# Substitutions in a minibinder against HisH

The target is imidazole glycerol phosphate synthase subunit HisH, from Alphaproteobacteria.

Target sequence: MKVTIIDCGSGNLRSAQKAFEKVSSNLYKNTKIIITSIVEDLEESDFIVLPGVGSFSDFINGMKKINGMQEALNYYVIKKGIPFLGICVGMQVLATKGYENEETEGLNWISGSVRKIKTNANLPIPQMGWNNLKIKKNHPIVNNISEKDHTYFVHSYLFDVNDETQIIASVDYGVDITSIVAKDNVIGMQFHPEKSQKVGLDLIYNFISME

Starting binder sequence: MNKRVEEVIREVLEAEKDDENVEIFVDKLDELFDADDFDYEDIPPEDLIELGEIAQARFIELWEAEQ

Predicted structure:
Amino acid sequence: MKVTIIDCGSGNLRSAQKAFEKVSSNLYKNTKIIITSIVEDLEESDFIVLPGVGSFSDFINGMKKINGMQEALNYYVIKKGIPFLGICVGMQVLATKGYENEETEGLNWISGSVRKIKTNANLPIPQMGWNNLKIKKNHPIVNNISEKDHTYFVHSYLFDVNDETQIIASVDYGVDITSIVAKDNVIGMQFHPEKSQKVGLDLIYNFISME
Amino acid sequence: MNKRVEEVIREVLEAEKDDENVEIFVDKLDELFDADDFDYEDIPPEDLIELGEIAQARFIELWEAEQ
């Protein structure tokens, strides 16, 4: 089994690698969890993971510096149907557009926009800490995940998804914030499963158990 | 409580501004998970949940003081 973690110049790459290694070592004897910025390394991937931190625009610009990366991701994920997980900013760039710092086009795999959290509650931005997931919809990604489970959030912008049927889970931070999105083989998580302890490892287990 | 978590809590509580508090929490948590000797089994989940609660409470306290 090959899991390919994409290095676009930012993201919690080593933490993500450790989490996938921990989960996959319990399931498969022959696992290869690679971190790469080389387009050719996407070949024969069983799973593709895009972890990201920082701003939407900086992350997209980092990806653009890798010649052919966006085209390769479209080919392997959208055309070939390889299971994909975007983490934090890596989820956000699935959107049509982001408005962090500047208006930037995303991958447009899940229609919507990324905009600053605005809440009626007197709560600071960013959301920082562990918070409960609200399961909106049954989906294999949330198998055996309960609303008592906490995941680690650190973000100032949210993904405003146009098609509500693609929202699998949310979180309450004065407003309802999308926390898990899914469309076909494409999954996104606003939180950091690699830093969410057992619940995060269970979510990764569900991801690599798809298909 | 895990000693690495205790150290992060101490540093979070020493922050005097809300943006400094966020930066310390994020940076120290990243250092913890990125460490070569990190093992998910070495840190009880309740210690991290308590760290998060303390960090969030301190962040809110500092943020409110700056309003």

Nothing here has been tested at the bench, and all structures and effects on binding are computed predictions.

## F25E + F59W

The starting binder is the first template, the design a variant has to beat. Its F25, in helix 2, rests against the target's M128, W130 and Y152, while its F59, in helix 3, covers target P124, I125, P126 and M128. What happens when they become glutamate and tryptophan?

Predicted affinity falls sharply, and the template stays. The variant cannot be placed reliably on the target. Burying a charge among nonpolar side chains is a likely cost, though the bulkier tryptophan may contribute.

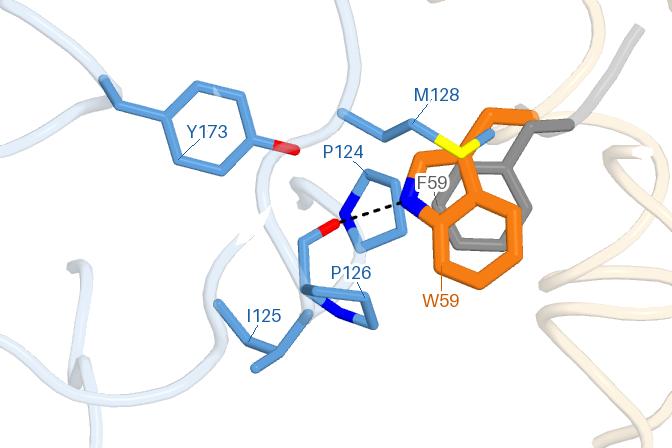
F59W beside target P124, I125, P126 and M128, with the old side chain gray, the new one orange and target residues blue. Here and below, any dashes link polar atoms that lie close in one sampled model; the text goes by what most predictions agree on, which may be fewer bonds.

## V22W + L29V

In binder helix 2, V22 touches the target's P126 and M128, and L29 touches the target's W130 and Y152. How does the design respond to enlarging the first and shrinking the second?

A large rise in predicted affinity makes this the template. Both positions keep their partners. Binder V26 and L51 now reach target V154 and W130 respectively, while binder F59 loses target I125 and P126. The helices may settle more comfortably, but this step alone cannot credit either substitution.

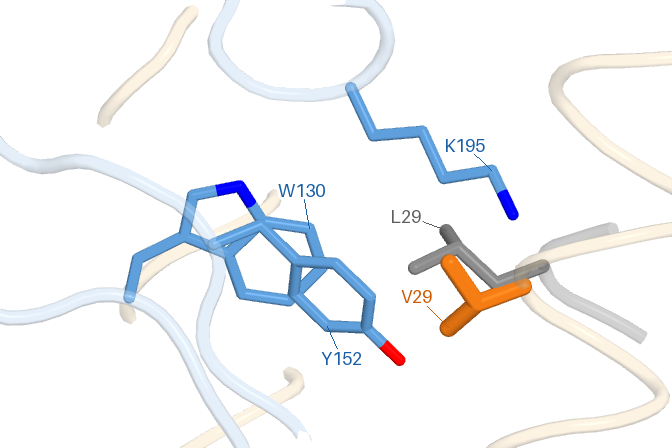
L29V with target W130, Y152 and K195.

## D30Q + Y40E

Binder D30, in helix 2, forms a salt bridge with target K195. The binder's loop residue Y40 lies against target K22, E194, Q197 and L201, hydrogen bonding to Q197 and the E194 backbone. What follows from removing one negative charge and adding another?

The pair is dropped after a steep fall in predicted affinity. No dependable pose emerges. Glutamine cannot form the salt bridge, and glutamate lacks the ring's broad surface, so either loss could matter.

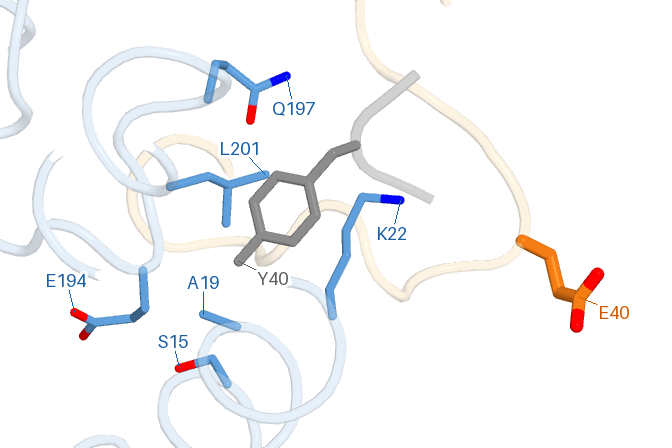
Y40E laid onto the earlier pose, among target K22, E194, Q197 and L201.

## Y40N + Q56M

Binder Y40 occupies that same site beside target E194 and L201, and Q56, in binder helix 3, touches target P124. How do asparagine and methionine fare in their places?

Predicted affinity falls a long way, leaving the template unchanged. Again the binder's placement is uncertain. Losing tyrosine is common to this step and the previous one, which suggests that its ring matters, although neither step changes it alone.

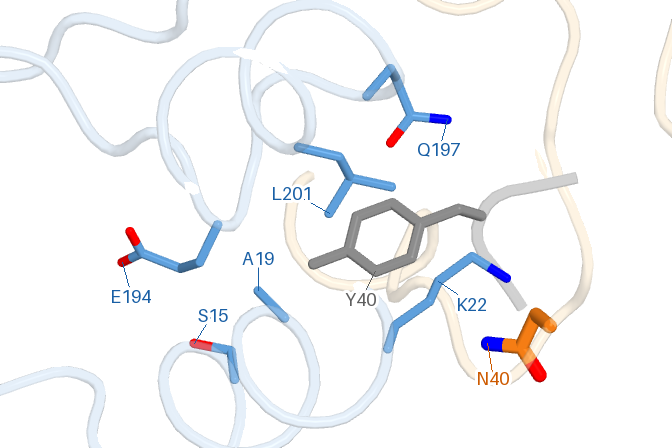
Y40N laid onto the earlier pose, among target K22, E194, Q197 and L201.

## Q56W

What if only binder Q56 changes, offering target P124 a tryptophan in place of the glutamine it touches now?

There is a large fall in predicted affinity, so glutamine stays. The new ring meets target L123 instead of P124. Aromatic rings often stack well on proline, but this one may be too bulky to do so from here.

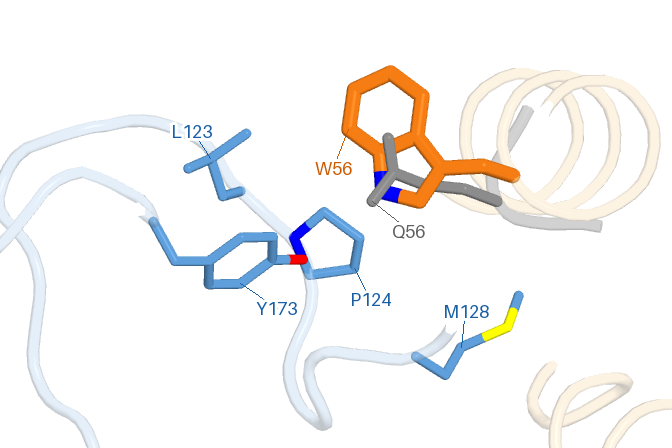
Q56W with target L123, P124, M128 and Y173.

## W22V

Binder W22 leans on target P126 and M128. What does returning it to valine do, with binder V29 still in place?

Predicted affinity rises, and this becomes the template. Valine holds the same partners, while binder F59 regains target I125 and P126 and binder W63 regains target P124. Tryptophan was probably crowding its neighbours. The design now differs from the start only by L29V, so that substitution accounts for the earlier gain.

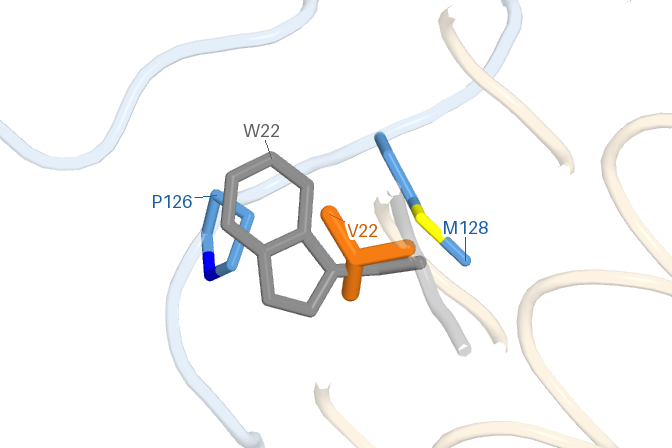
W22V against target P126 and M128.

## F25Y + I60S

Binder F25 nestles among target M128, G129, W130 and Y152, and I60, in binder helix 3, contacts target P124. What comes of adding a hydroxyl to the ring and replacing isoleucine with serine?

Neither is kept, as predicted affinity falls heavily. Tyrosine retains M128 and Y152 but loses G129 and W130, and serine only grazes P124. The hydroxyl may displace the ring, while serine offers less nonpolar surface; their shares cannot be separated.

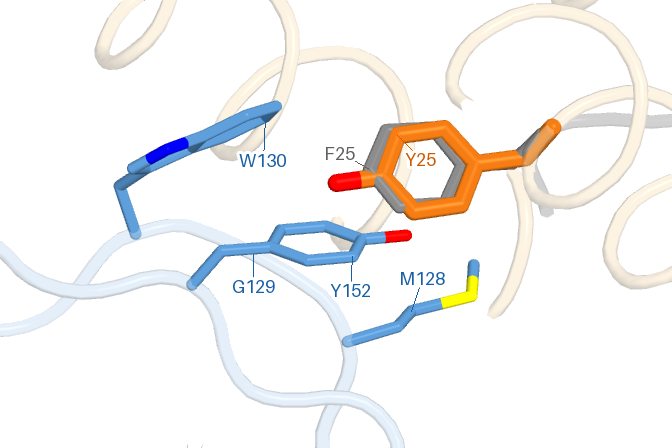
F25Y among target M128, G129, W130 and Y152.

## V22I + V29I

Binder V22 sits against target P126 and M128, and binder V29 against target W130 and Y152. What difference does an extra carbon on each make?

Predicted affinity falls, and both valines remain. The isoleucines reach the same partners, but binder L51 loses target W130. The added bulk plausibly props the binder away from a surface that valine already fits.

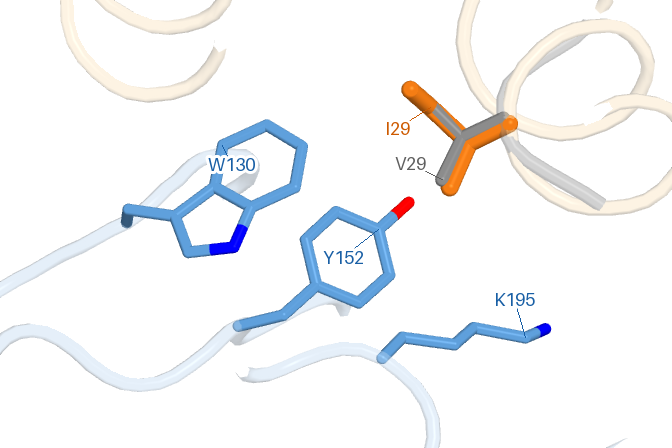
V29I beside target W130, Y152 and K195.

## F25V

The ring of binder F25 spans target M128, G129, W130 and Y152. How does valine, also nonpolar, compare?

It brings a steep fall in predicted affinity and is discarded. Valine hardly reaches M128. Binder V22 also loses its partners and binder V29 loses target W130, although contacts form elsewhere. Being nonpolar is apparently insufficient here: the ring's size and shape seem to seat this part of helix 2.

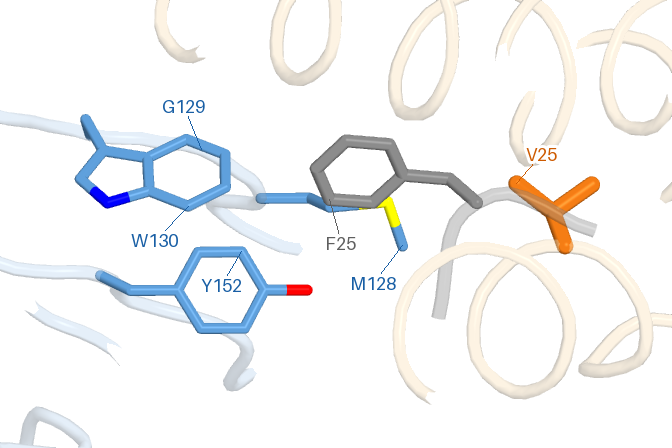
F25V among target M128, G129, W130 and Y152.

## F59Q

Binder F59 lies across target P124, I125, P126 and M128. What happens when polar glutamine replaces this ring?

Predicted affinity rises, and Q59 enters the template. It still touches P124 and M128 and adds a hydrogen bond to the P126 backbone, though binder W63 loses target P124. Loops often leave backbone groups available for pairing, and satisfying one probably outweighs the lost aromatic surface.

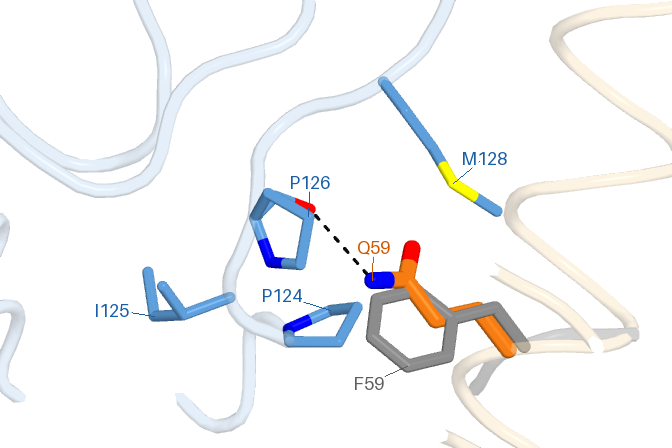
F59Q along target P124, I125, P126 and M128.

## F25I + D34L

Binder F25 contacts target M128, W130 and Y152, while D34, at the end of binder helix 2, makes a backbone hydrogen bond to target K18. What is the effect of branched, nonpolar side chains at both?

Predicted affinity falls greatly, and the template stands. There is no trustworthy pose to inspect. The result with valine suggests that isoleucine also substitutes poorly for the ring, but losing aspartate could add to the cost.

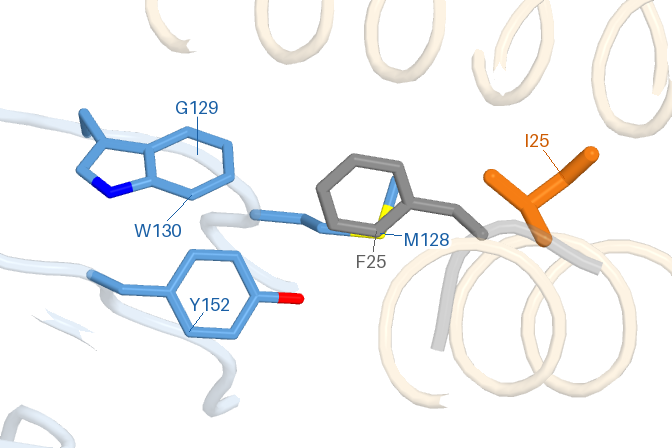
F25I with target M128, G129, W130 and Y152.

## I49K + L51I

In binder helix 3, I49 touches target H150 and L51 touches target W130. How does the design take a charge at the first and a shifted branch at the second?

The fall in predicted affinity is large, so neither is carried forward. Lysine maintains the H150 contact, whereas isoleucine only brushes W130. That points tentatively to L51I, whose branch sits closer to the backbone and may fit the tryptophan less well.

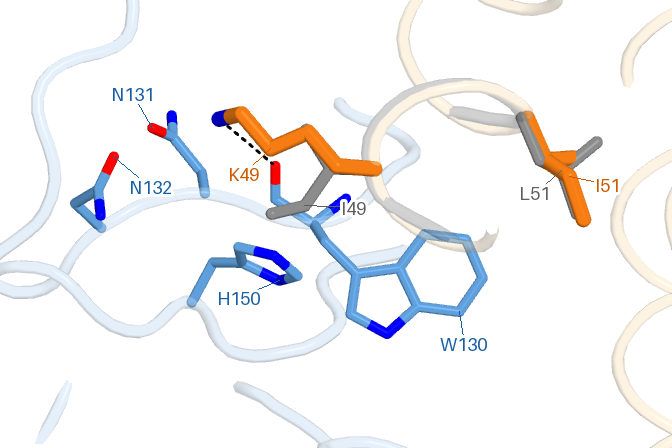
I49K + L51I near target W130 and H150.

## F33D + E41W

F33, in binder helix 2, touches target K195 and bonds through its backbone to target K18. Binder E41, in the loop, has no lasting partner. What results from trading aromatic for acidic at one and acidic for aromatic at the other?

Predicted affinity is essentially unchanged, and the template is retained. Aspartate adds a salt bridge to target K195 and a hydrogen bond to S15, while tryptophan spreads over target K18, A19, K22, Q197 and L201. However, binder A35 and Y40 lose their respective hydrogen bonds to target K18 and E194. Gains and losses may cancel.

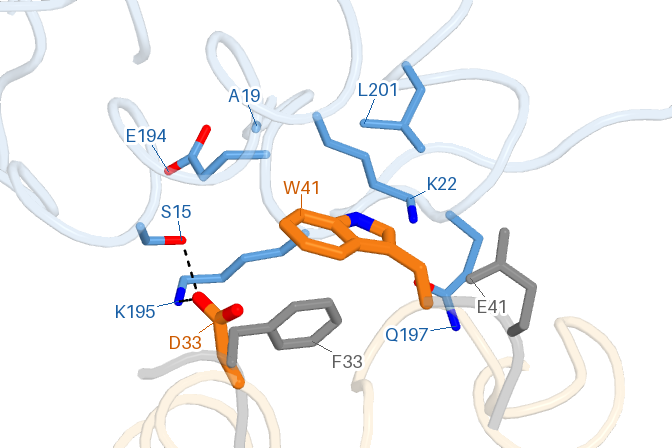
F33D + E41W with target S15, A19, K22, K195, Q197 and L201.

## D18Q + P45I

Binder D18, in helix 2, has no consistent contact with the target, and binder P45, early in helix 3, touches target Q197. What do glutamine and isoleucine change?

Both join the template, because predicted affinity rises. Glutamine hydrogen bonds to the backbone of target I125, and isoleucine reaches target W130 as well as Q197. Binder W63 also recovers target P124. Either the backbone pairing or the fuller cover of W130 could explain the gain.

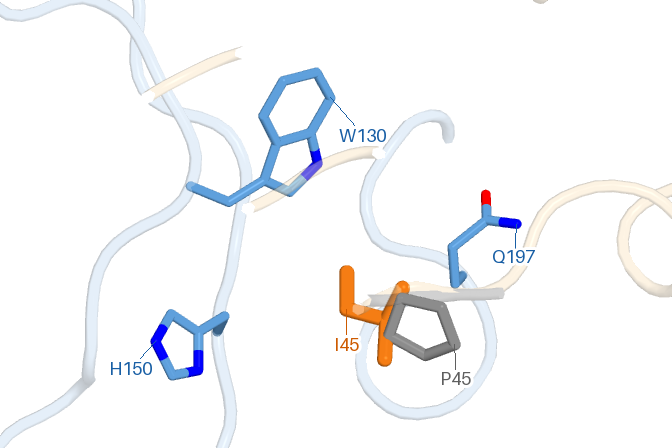
P45I beside target W130, H150 and Q197.

## G52S

G52, in binder helix 3, makes only glancing contact with target M128, G129 and W130. What does a small polar side chain do here?

Predicted affinity falls, and glycine stays. Serine touches G129 and hydrogen bonds to the W130 backbone, but among other shifts binder F25 loses target W130 and binder Y40 loses target K22. Making room for serine may cost more than its bond returns.

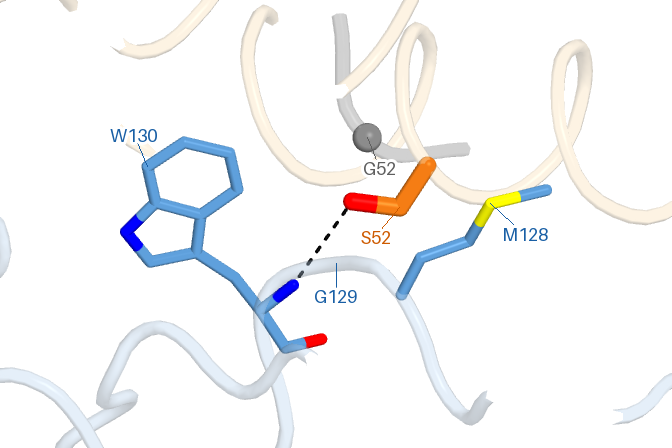
G52S facing target M128, G129 and W130.

## D34G

In the current template, binder D34 hydrogen bonds to target N12 from the end of helix 2. What follows when its side chain is removed?

Predicted affinity falls sharply, so aspartate is kept. Glycine merely skims target K195, and the binder shifts: its Q18 loses target I125, and its V26 replaces its V22 against target P126 and M128. The missing bond, or glycine's flexibility, may let the helix slip.

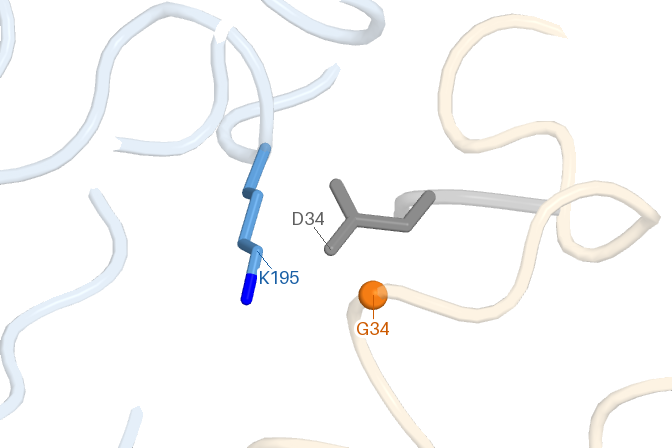
D34G near target K195, with the old binder laid onto the new pose.

## I49K + Q56R

Binder I49 rests on target H150, while binder Q56 scarcely reaches target M128 and Y173. How does positive charge at these helix 3 positions play out?

Predicted affinity holds about level, and the template stays. Lysine keeps H150, and arginine meets Y173 and hydrogen bonds to the M128 backbone, perhaps at the price of immobilising a long side chain. Unless arginine masks a loss, I49K is tolerated, which further implicates L51I in the earlier pair.

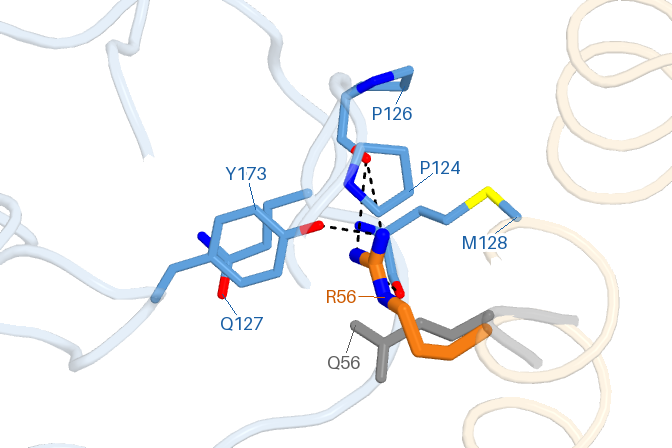
Q56R with target P124, P126, M128 and Y173.

## The resulting design

The best design carries D18Q + L29V + P45I + F59Q, and its predicted affinity is far above that of the start.

Final binder sequence: MNKRVEEVIREVLEAEKQDENVEIFVDKVDELFDADDFDYEDIPIEDLIELGEIAQARQIELWEAEQ

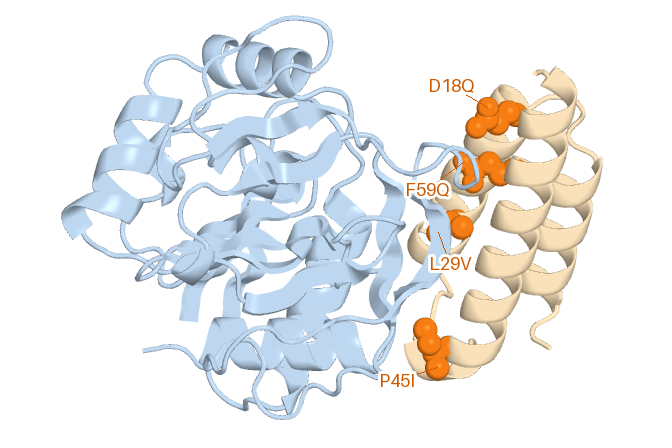
The final complex, with the target pale blue, the binder pale orange and side chains that differ from the start as orange spheres.

## What HisH wants from a binder

The predictions favor a closely fitted nonpolar surface over the target's M128, W130 and Y152. On the binder, that means phenylalanine at 25, where every variant with a replacement fares much worse, flanked by small valines at 22 and 29. Binder I45, L48 and L51 complete the cover of target W130, and glycine is preferred to serine at 52.

Along the target's P124 to P126 loop, they favor side chains that hydrogen bond to the backbone. Binder Q59 is the clear case, while binder Q18 is supported only together with I45.

Across the site, the favored designs keep binder D30 paired with target K195, an aspartate at binder position 34, and binder Y40 against target E194, Q197 and L201. The evidence for D30 and Y40 comes from paired substitutions only.

The predictions argue against extra bulk at binder positions 22 and 29, tryptophan at 56, glycine at 34 and probably isoleucine at 51. Added contacts alone do not ensure a rise in predicted affinity, especially when they disturb those of binder F25 or Y40.